# Designing a minibinder for a sigma-70 region 2 protein

The target was an RNA polymerase sigma-70 region 2 domain-containing protein from Mucilaginibacter, possibly just one domain of it. The site was a mostly helical surface with adjoining loops, mixing hydrophobic and basic side chains.

Target sequence: MDKNYTSQPALVELLLRRDPKGCQHLCESYSGRLYGFIVRIVKDAKAADRVLEKTFTAICNNIHQYTHSQLTFLTWALQLARSESIDYLCISKQKASFKEDKNKDNTDDTTAVAEIAVFNMIHQGYKVYEVAELLGMTVEDVKLNIRKAMKQKKNAN

Starting binder, 66 residues: MEEVLRKLREFVERIENGENPEELFEELLELFIDFQEDPSYSREERKKVFNLAMVATDPIMFRIHQ

This is the structural model for those sequences.
């Protein structure tokens, strides 16, 4: 499959060779956009710095996979950034859960909890019918929750 | 799997060419929901496609080319 875009060859070649200029170009060209994307997910500036560092490491370690991905470099890099951000949130959520055992007195919106549960299960790769069965809702309800989550994310900016 | 990734790549190219993001979002959403109903994909494949779909619909993609 041919590469049909022209915007990437110097950076990708440098990264494949492990040339120090590759890291410099990566940082200069993408760090601002990657950071801005990450910080909106993790909502903490210090966490975003750590996730960005992990993202650069993942880019460098997996650059060979990029050449087979058929994606633009920015899109491919954003995939890695999102994956690292979600990994961070899963660890922080576990720590927050352990540290604060107070959910028993909440009257929180059960619809919001269901939407979060659906989204997390889909993120983890569960099939729609599995989500429906495990959460006790219809397949159509699962699909509606997915649509709502994606539309709300689009509109958040 | 390659077919779904090809369609998502085409969607990204349409954003990069300046197509209307509201119409593109609805097309992507339909594509993703149809993908999610197909039980033949592995758990890792589903995670990969979901991650790409979330990136493709992120406002950063629209700002780059708007």
């Amino acid at each position: 499959m041919d590469k049909n875009y022209t915007s990437q060859p110097a950076l990708v070649e440098l990264l494949l060779r492990r040339d120090p200029k590759g890291c410099q170009h990566l940082c200069e060209s993408y760090s601002g956009r990657l950071y801005g994307f990450i910080v909106r997910i993790v909502k903490d500036a210090k966490a975003a710095d750590r996730v960005l560092e992990k993202t650069f490491t993942a880019i460098c370690n997996n650059i060979h996979q990029y050449t087979h991905s058929q994606l633009t470099f920015l899109t491919w890099a954003l995939q890695l950034a999102r994956s690292e951000s979600i990994d961070y949130l899963c660890i922080s959520k576990q720590k927050a859960s352990f540290k604060e055992d107070k959910n028993k007195d909440n009257t929180d919106d059960t619809t919001a909890v269901a939407e979060i549960a659906v989204f997390n299960m889909i993120h983890q790769g569960y099939k729609v019918y599995e989500v429906a069965e495990l959460l006790g809702m219809t397949v159509e309800d699962v699909k509606l929750n997915i649509r709502k989550a994606m539309k709300q994310k689009k509109n958040a900016n | 799997m390659e077919e779904v990734l090809r369609k998502l790549r085409e969607f990204v190219e349409r954003i990069e060419n300046g197509e209307n993001p509201e119409e593109l979002f609805e097309e992507l959403l339909e594509l993703f929901i149809d993908f999610q109903e197909d039980p033949s994909y592995s758990r890792e494949e589903r995670k990969k496609v979901f991650n790409l779909a979330m990136v493709a619909t992120d406002p950063i993609m629209f700002r780059i080319h708007q």

The binder used all three of its helices. Helix 1 met target Q70 and L71, helix 2 lay along target K143 to K154, and helix 3 ran from the target's G125 loop past R82 to F37.

Every structure and binding verdict here came from computation, not experiment. Each round applied several swaps to the best design so far and was judged against it.

## Round 1

With E26->Y, F32->L, R43->I and V55->A, the binder was predicted to bind far more weakly. No reliable complex emerged, so only the old contacts offered clues. Binder E26 had paired with target K151, and R43 had rested on the target's G125 loop. F32 had covered target I122, I146 and M150, while V55 had met target L78, Q79 and R82. Removing a salt bridge while shrinking two hydrophobic side chains may have been too much at once.

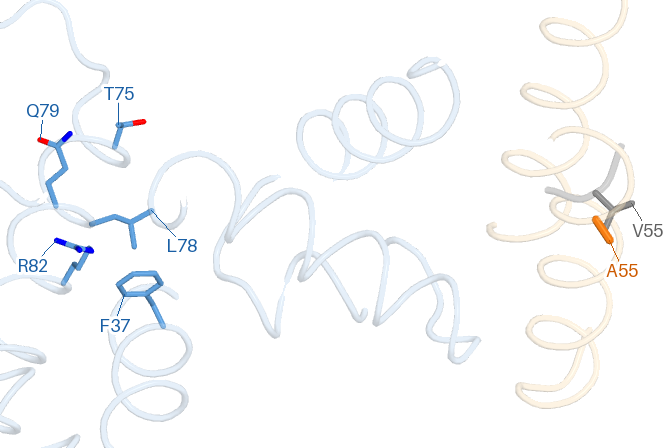
Binder V55->A near target L78, Q79 and R82, with the old side chain gray, the new one orange and target residues blue. The close-ups each come from a single predicted structure, whose polar contacts are dashed; the text counts only contacts that most of the models share.

## Round 2

The pair L29->A and D58->W was strongly disfavored by the calculation, which could not place the binder with confidence. L29 in helix 2 had touched target R147 and M150, and D58 in helix 3 had formed a salt bridge with target R40. Alanine offers little reach and tryptophan is bulky and uncharged, so either could have been responsible.

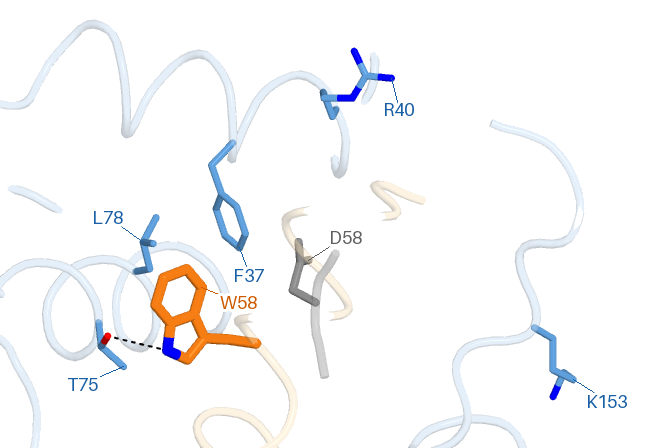
Binder D58->W beside target F37 and R40.

## Round 3

After E37->K and N51->H, the design was inferior by the score, and its binding mode was uncertain. Binder E37 had paired with target K143, where a lysine would probably be repelled, although target E140 was also near. Binder N51 had hydrogen-bonded to target R82 and the Q79 backbone, an arrangement a histidine ring might not reproduce.

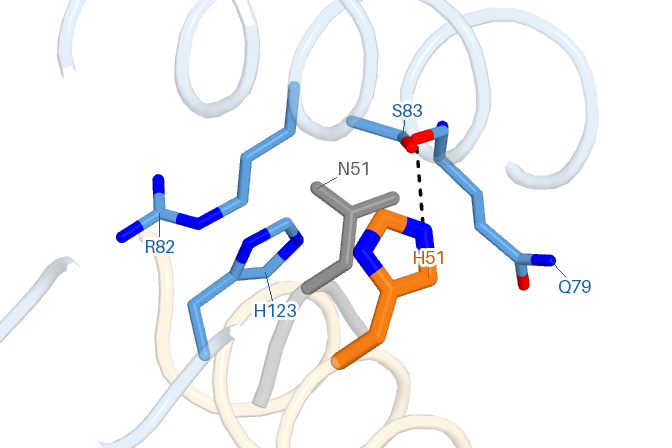
Binder N51->H near target Q79 and R82.

## Round 4

R9->D and I60->F gave what was expected to be a stronger binder. In helix 1, R9 had bonded to the target's Q70 backbone. The shorter D9 instead hydrogen-bonded to target T72 and T75, including the T72 backbone. Carboxylates are good partners for threonine hydroxyls and backbone amides. In helix 3, F60 extended the old contact with target F37 to G36 and R40.

Binder E16 also gained a salt bridge with target R33, while binder D58 lost its own with R40. Both swaps were carried forward.

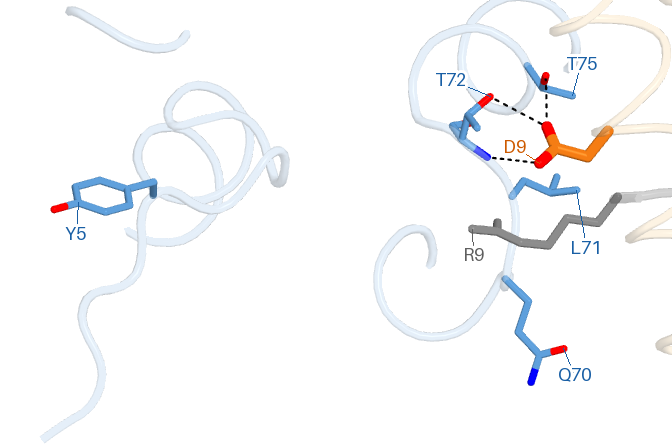
Binder R9->D beside target Q70, L71, T72 and T75.

## Round 5

The modelled interface deteriorated sharply with F25->M and F32->M, leaving no trustworthy pose. Both helix 2 rings had touched target M150, with F25 also reaching K151 and K154, and F32 reaching I146. Methionine is hydrophobic but flexible, and probably could not replace the broad, rigid surface of at least one ring.

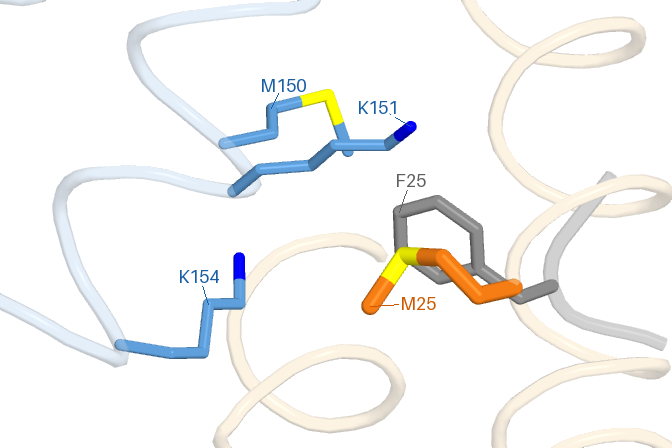
Binder F25->M near target M150, K151 and K154.

## Round 6

Combining E2->M, F25->Y, R43->K and M54->I produced a weaker predicted binder. M2 made firmer contact with target Q70, and Y25 bonded to the target backbone at M150 and K151 but no longer touched K154. In helix 3, K43 lacked the arginine's hydrogen bond to the target's Q124 backbone. The shorter, branched I54 kept target R82, F119 and M150 but lost K153. The losses presumably outweighed the gains, though no single swap could be blamed.

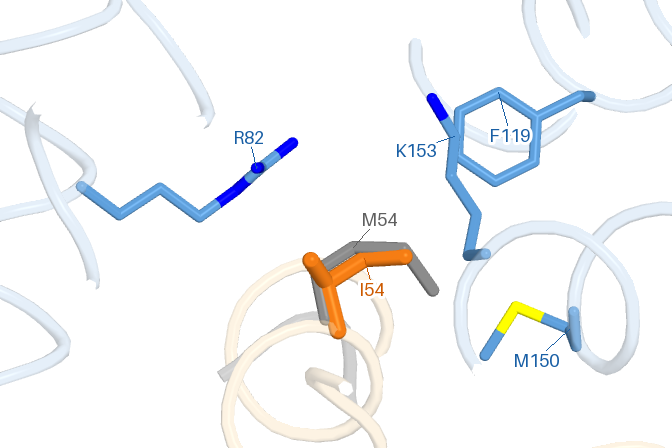
Binder M54->I among target R82, F119, M150 and K153.

## Round 7

T57->R and P59->L, both in helix 3, were strongly favored by the calculation. T57 had simply touched target M150, whereas R57 also hydrogen-bonded to the target backbone at M150 and Q152. A positive side chain generally suits the exposed carbonyls at the end of a helix.

P59 had faced target K153 and A156, but L59 met the hydrophobic target residues F37 and L78, and binder F62 joined it at F37. Removing proline may also have let the helix form more regularly. Both swaps were kept.

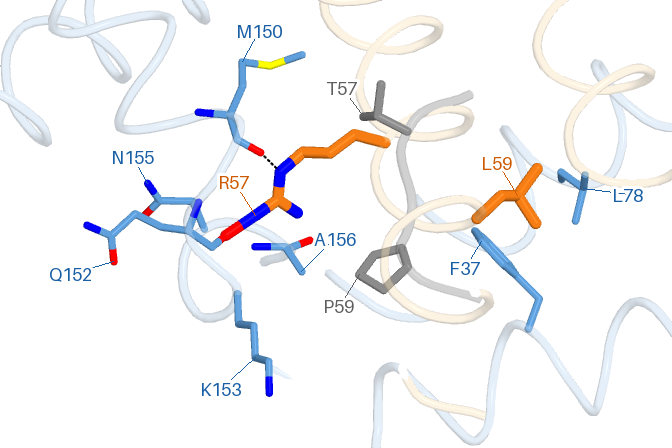
Binder T57->R and P59->L with target F37, L78, M150 and Q152.

## Round 8

L29->E with K47->I left the modelled interface about as good as before. E29 gave up the leucine's contact with target M150 for salt bridges to target R147 and K151. However, binder E26 lost its bridge to R147, so the acids may largely have traded roles. I47 touched target Q124 just as the lysine had. The pair was not adopted.

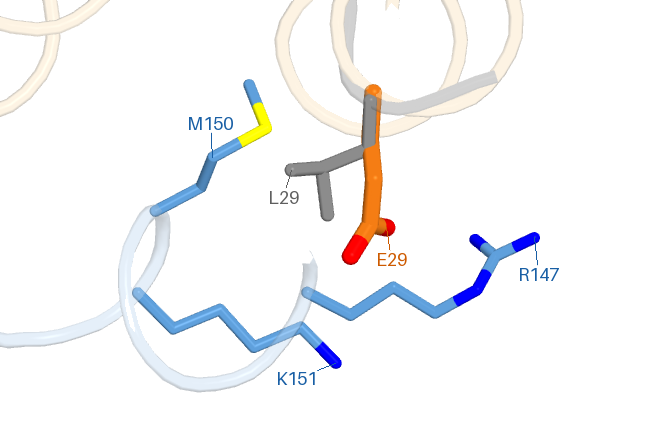
Binder L29->E near target R147, M150 and K151.

## Round 9

The design carrying L28->F, L29->E, Q36->L and L52->I was predicted to bind more tightly. E29 again left target M150 and paired with R147, but this time F28 covered M150, which L28 had only grazed. L36 kept the glutamine's contact with target I122 and added I146, putting a nonpolar side chain against two isoleucines. I52 stayed against target L71.

Better hydrophobic coverage by helix 2 was a plausible explanation, even though binder E16 lost its contacts with target R33 and L74. All four swaps went forward.

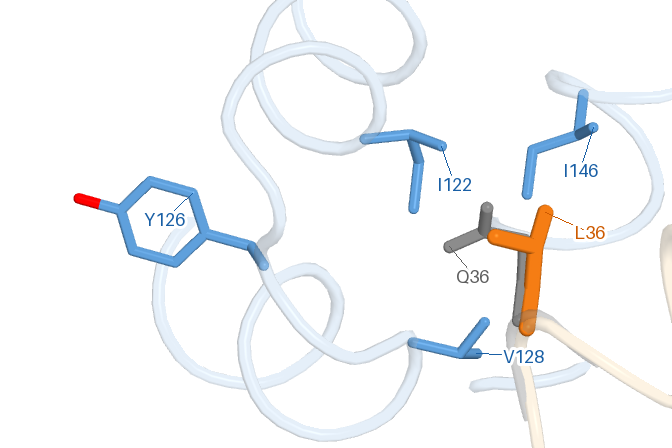
Binder Q36->L beside target I122 and I146.

## Round 10

With I15->T and F25->Y, the modelled interface improved. Position 15 in helix 1 made no consistent target contact before or after, and Y25 retained target K151 while losing M150. Elsewhere, binder E16 returned to target L74 and binder R43 settled against target G125. The contacts did not clearly explain the gain, and the tyrosine had also been part of the weaker design in round 6. Both swaps were retained.

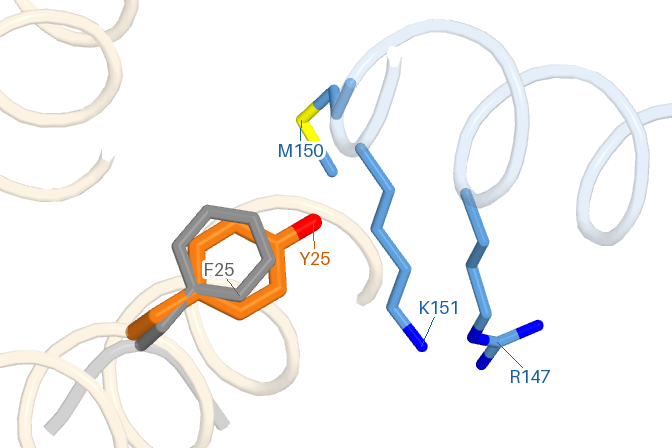
Binder F25->Y near target R147, M150 and K151.

## Round 11

E16->L, R43->K, R46->L and F62->V together were expected to make a much weaker binder. L16 added contact with target R33, but helix 3 lost grip at both ends. K43 and L46 stayed beside the target loop without the arginines' backbone hydrogen bonds to Q124, G125 and Y126. F62 had spanned target F37, R40 and I41, whereas the small V62 reached only R40. Either loss could have mattered.

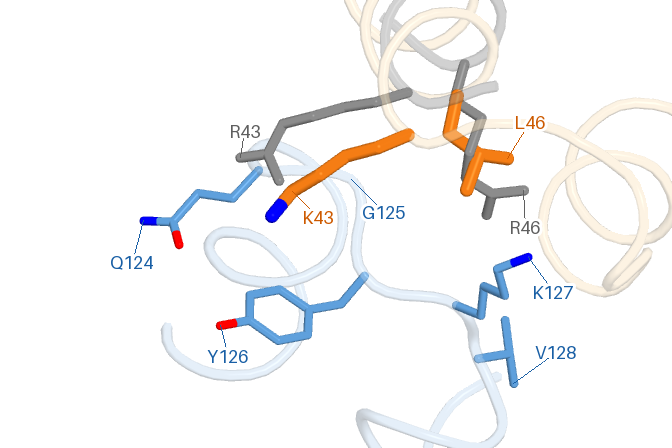
Binder R46->L and R43->K along target Q124, G125, Y126 and K127.

## Round 12

The calculation heavily disfavored E29->R, E37->Q, P39->E and K47->G. R29 replaced the salt bridge to target R147 with a positive charge close to both R147 and K151, while Q37 reduced the bridge with target K143 to a neutral hydrogen bond. In the binder's loop, E39 kept the backbone bond to target K127 and added contact with Y129. G47 lost target Q124, and glycine tends to destabilize helices. Poorer charge matching along helix 2 was a likely contributor.

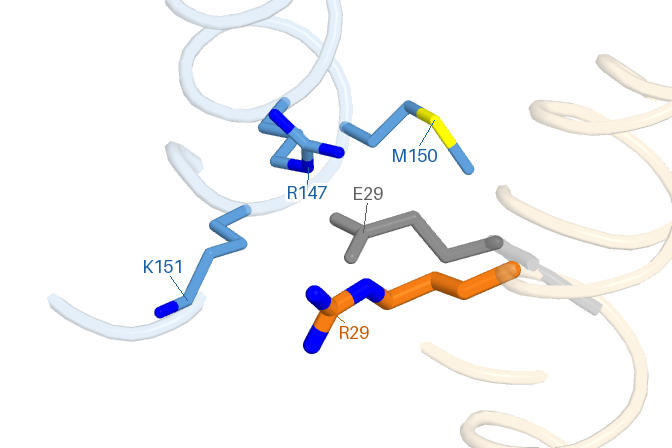
Binder E29->R facing target R147, M150 and K151.

## Round 13

Y41->F and R57->K made no real difference to predicted binding. Either ring at binder loop position 41 only brushed target K127. K57 lost the hydrogen bonds to the target's M150 and Q152 backbone, resting on M150 and approaching the like-charged target R82. Those bonds therefore seemed dispensable, at least with a long, positive side chain still present. Neither swap was kept.

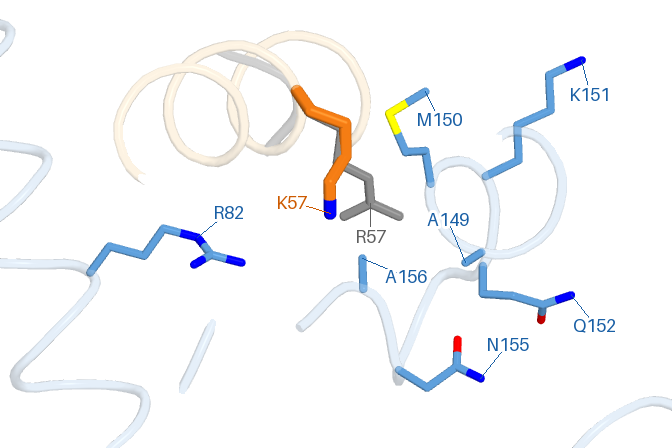
Binder R57->K near target R82, M150 and Q152.

## Round 14

D9->R, I52->L, R57->Y and L59->P yielded a design far inferior by the score. The binder shifted on the target. R9 bonded to target Q70 instead of T72 and T75, and L52 kept target L71 but lost Q79. Y57 touched target M150 without the arginine's charge or hydrogen bonds, while P59 left target F37 for K153 and K154. Disturbing helices 1 and 3 together probably accounted for the movement.

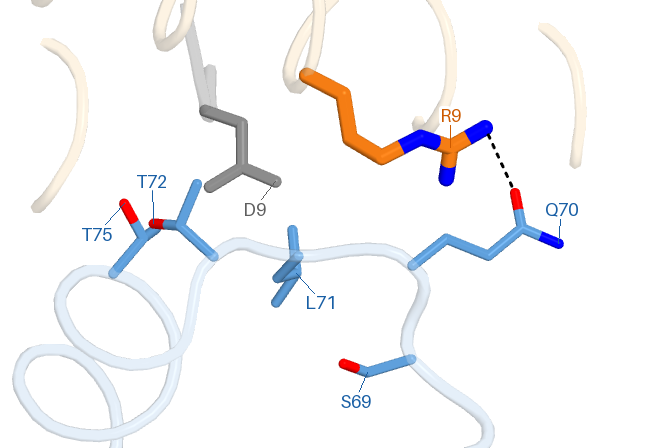
Binder D9->R near target Q70, L71, T72 and T75.

## Round 15

Weaker binding was predicted for R46->M with F62->L. M46 still lay against target G125 and K127, but its side chain could not donate hydrogen bonds to the loop backbone, and binder R43 lost its bond to target Q124 too. L62 kept target R40 while losing F37 and I41. This echoed round 11, although changing positions 46 and 62 together again left their effects entangled.

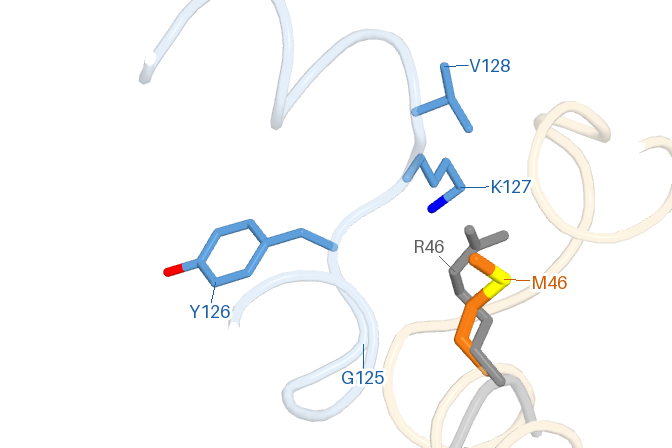
Binder R46->M beside target G125, Y126 and K127.

## Round 16

V12->A and F32->S made the modelled interface deteriorate greatly. V12 in helix 1 had lightly touched target L74, T75 and L78, and A12 made no lasting contact. S32 still met target M150, but with a small polar group in place of a ring. The modest direct changes did not fully explain the drop. Shrinking both residues may have loosened the binder's own core, consistent with the loss of more distant bonds to target Y126 and K127.

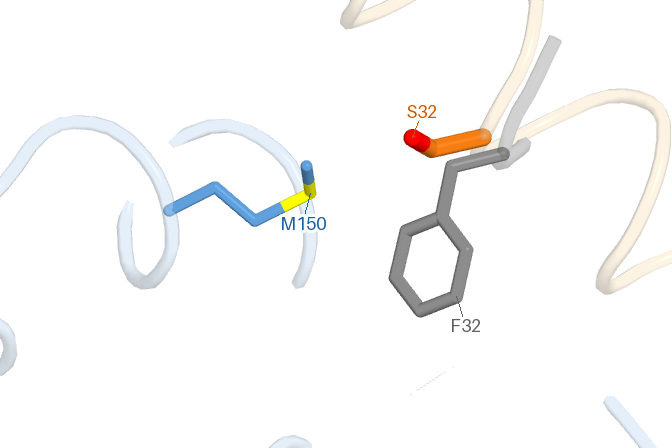
Binder F32->S next to target M150.

## Round 17

A much weaker binder was expected from D9->L and R57->Q. L9 touched target L71 and T75 but could not make the aspartate's hydrogen bonds, and binder E2, L5 and E16 all lost target contacts. Q57 kept a bond to the target's M150 backbone but lost the one to Q152, along with the positive charge. Poorer anchoring of helix 1 was one reasonable reading, though position 57 may have contributed.

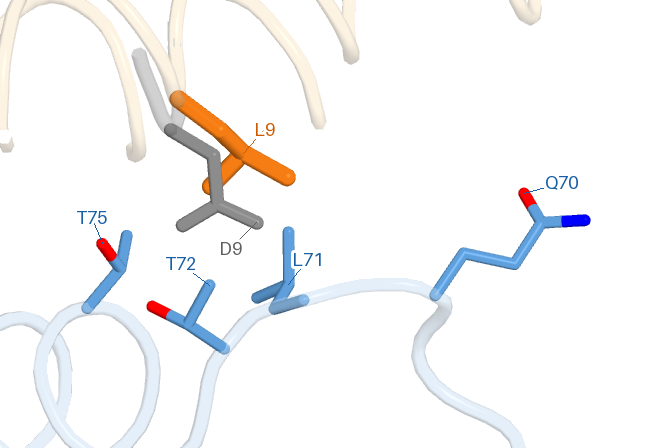
Binder D9->L among target L71, T72 and T75.

## Round 18

The set Y25->F, F28->L, I52->L and R57->Y was markedly inferior by the score. F25 regained target M150, but L28 lost it. L52 matched the isoleucine's contacts with target L71 and Q79, and Y57 bonded to the target backbone at M150 but not Q152. Losing the ring at 28 or the charge at 57 could have mattered, but the contact changes were small for so large a decline.

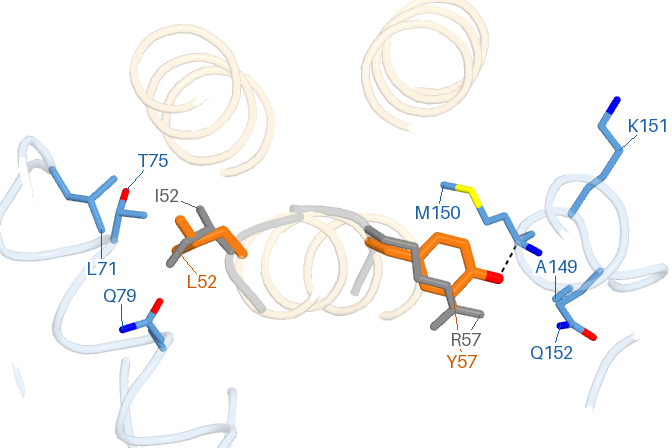
Binder R57->Y and I52->L with target L71, Q79, M150 and Q152.

## Round 19

With D9->R and E29->Q, the design was predicted to bind much more weakly. R9 traded the hydrogen bonds to target T72 and T75 for one to the Q70 backbone, and binder L5 and E16 lost target L71 and L74. Q29 bonded to the target's R147 backbone instead of forming a salt bridge, a role binder E30 took up. That compensation hinted at position 9 as the larger problem, without isolating it.

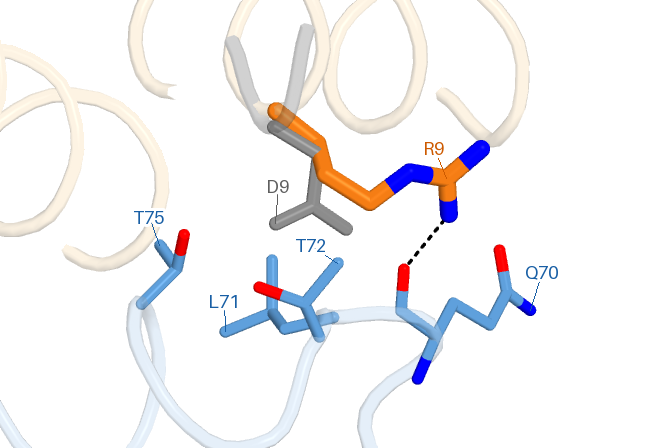
Binder D9->R beside target Q70, T72 and T75.

## The resulting design and what the target wants

The best design overall came from round 10 and held the swaps from rounds 4, 7, 9 and 10. It had a confidently modelled interface and was predicted to bind far more tightly than the starting binder.

Final sequence: MEEVLRKLDEFVERTENGENPEELYEEFEELFIDFLEDPSYSREERKKVFNIAMVARDLFMFRIHQ

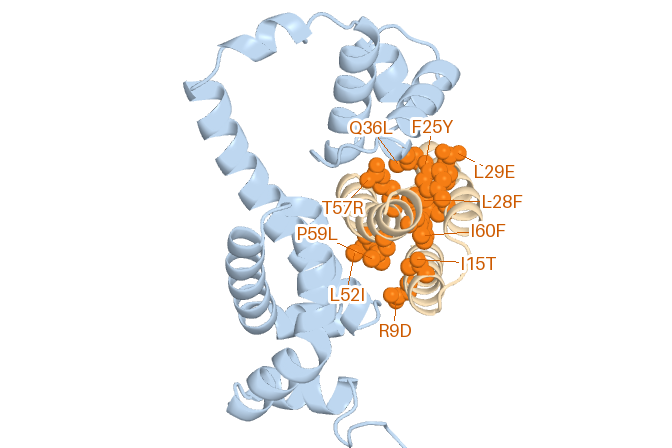
The final complex, with the target pale blue, the binder pale orange and side chains that differ from the start as orange spheres.

No swap was tested alone, so these preferences were inferred from combinations. In helix 1, the predictions favored a short acid, D9, hydrogen-bonding to target T72 and T75. In helix 2, they favored rings at 28 and 32 over target M150, nonpolar L36 against target I122 and I146, and glutamates at 29 and 37 opposite target R147 and K143.

In helix 3, they favored arginines at 43 and 46 for the target's Q124 to Y126 backbone, and arginine or lysine at 57 near target M150. Hydrophobic L59 and aromatic F62 suited the patch around target F37. Binder I33 and F50 also made broad contacts, with target K143, I146 and R147 and with target F119, I122 and H123 respectively, but were never varied.

The calculations argued against positive charges at binder 29 or 37, arginine or leucine at 9, proline at 59, uncharged replacements at 46 or 57, and giving up the rings at 32 or 62.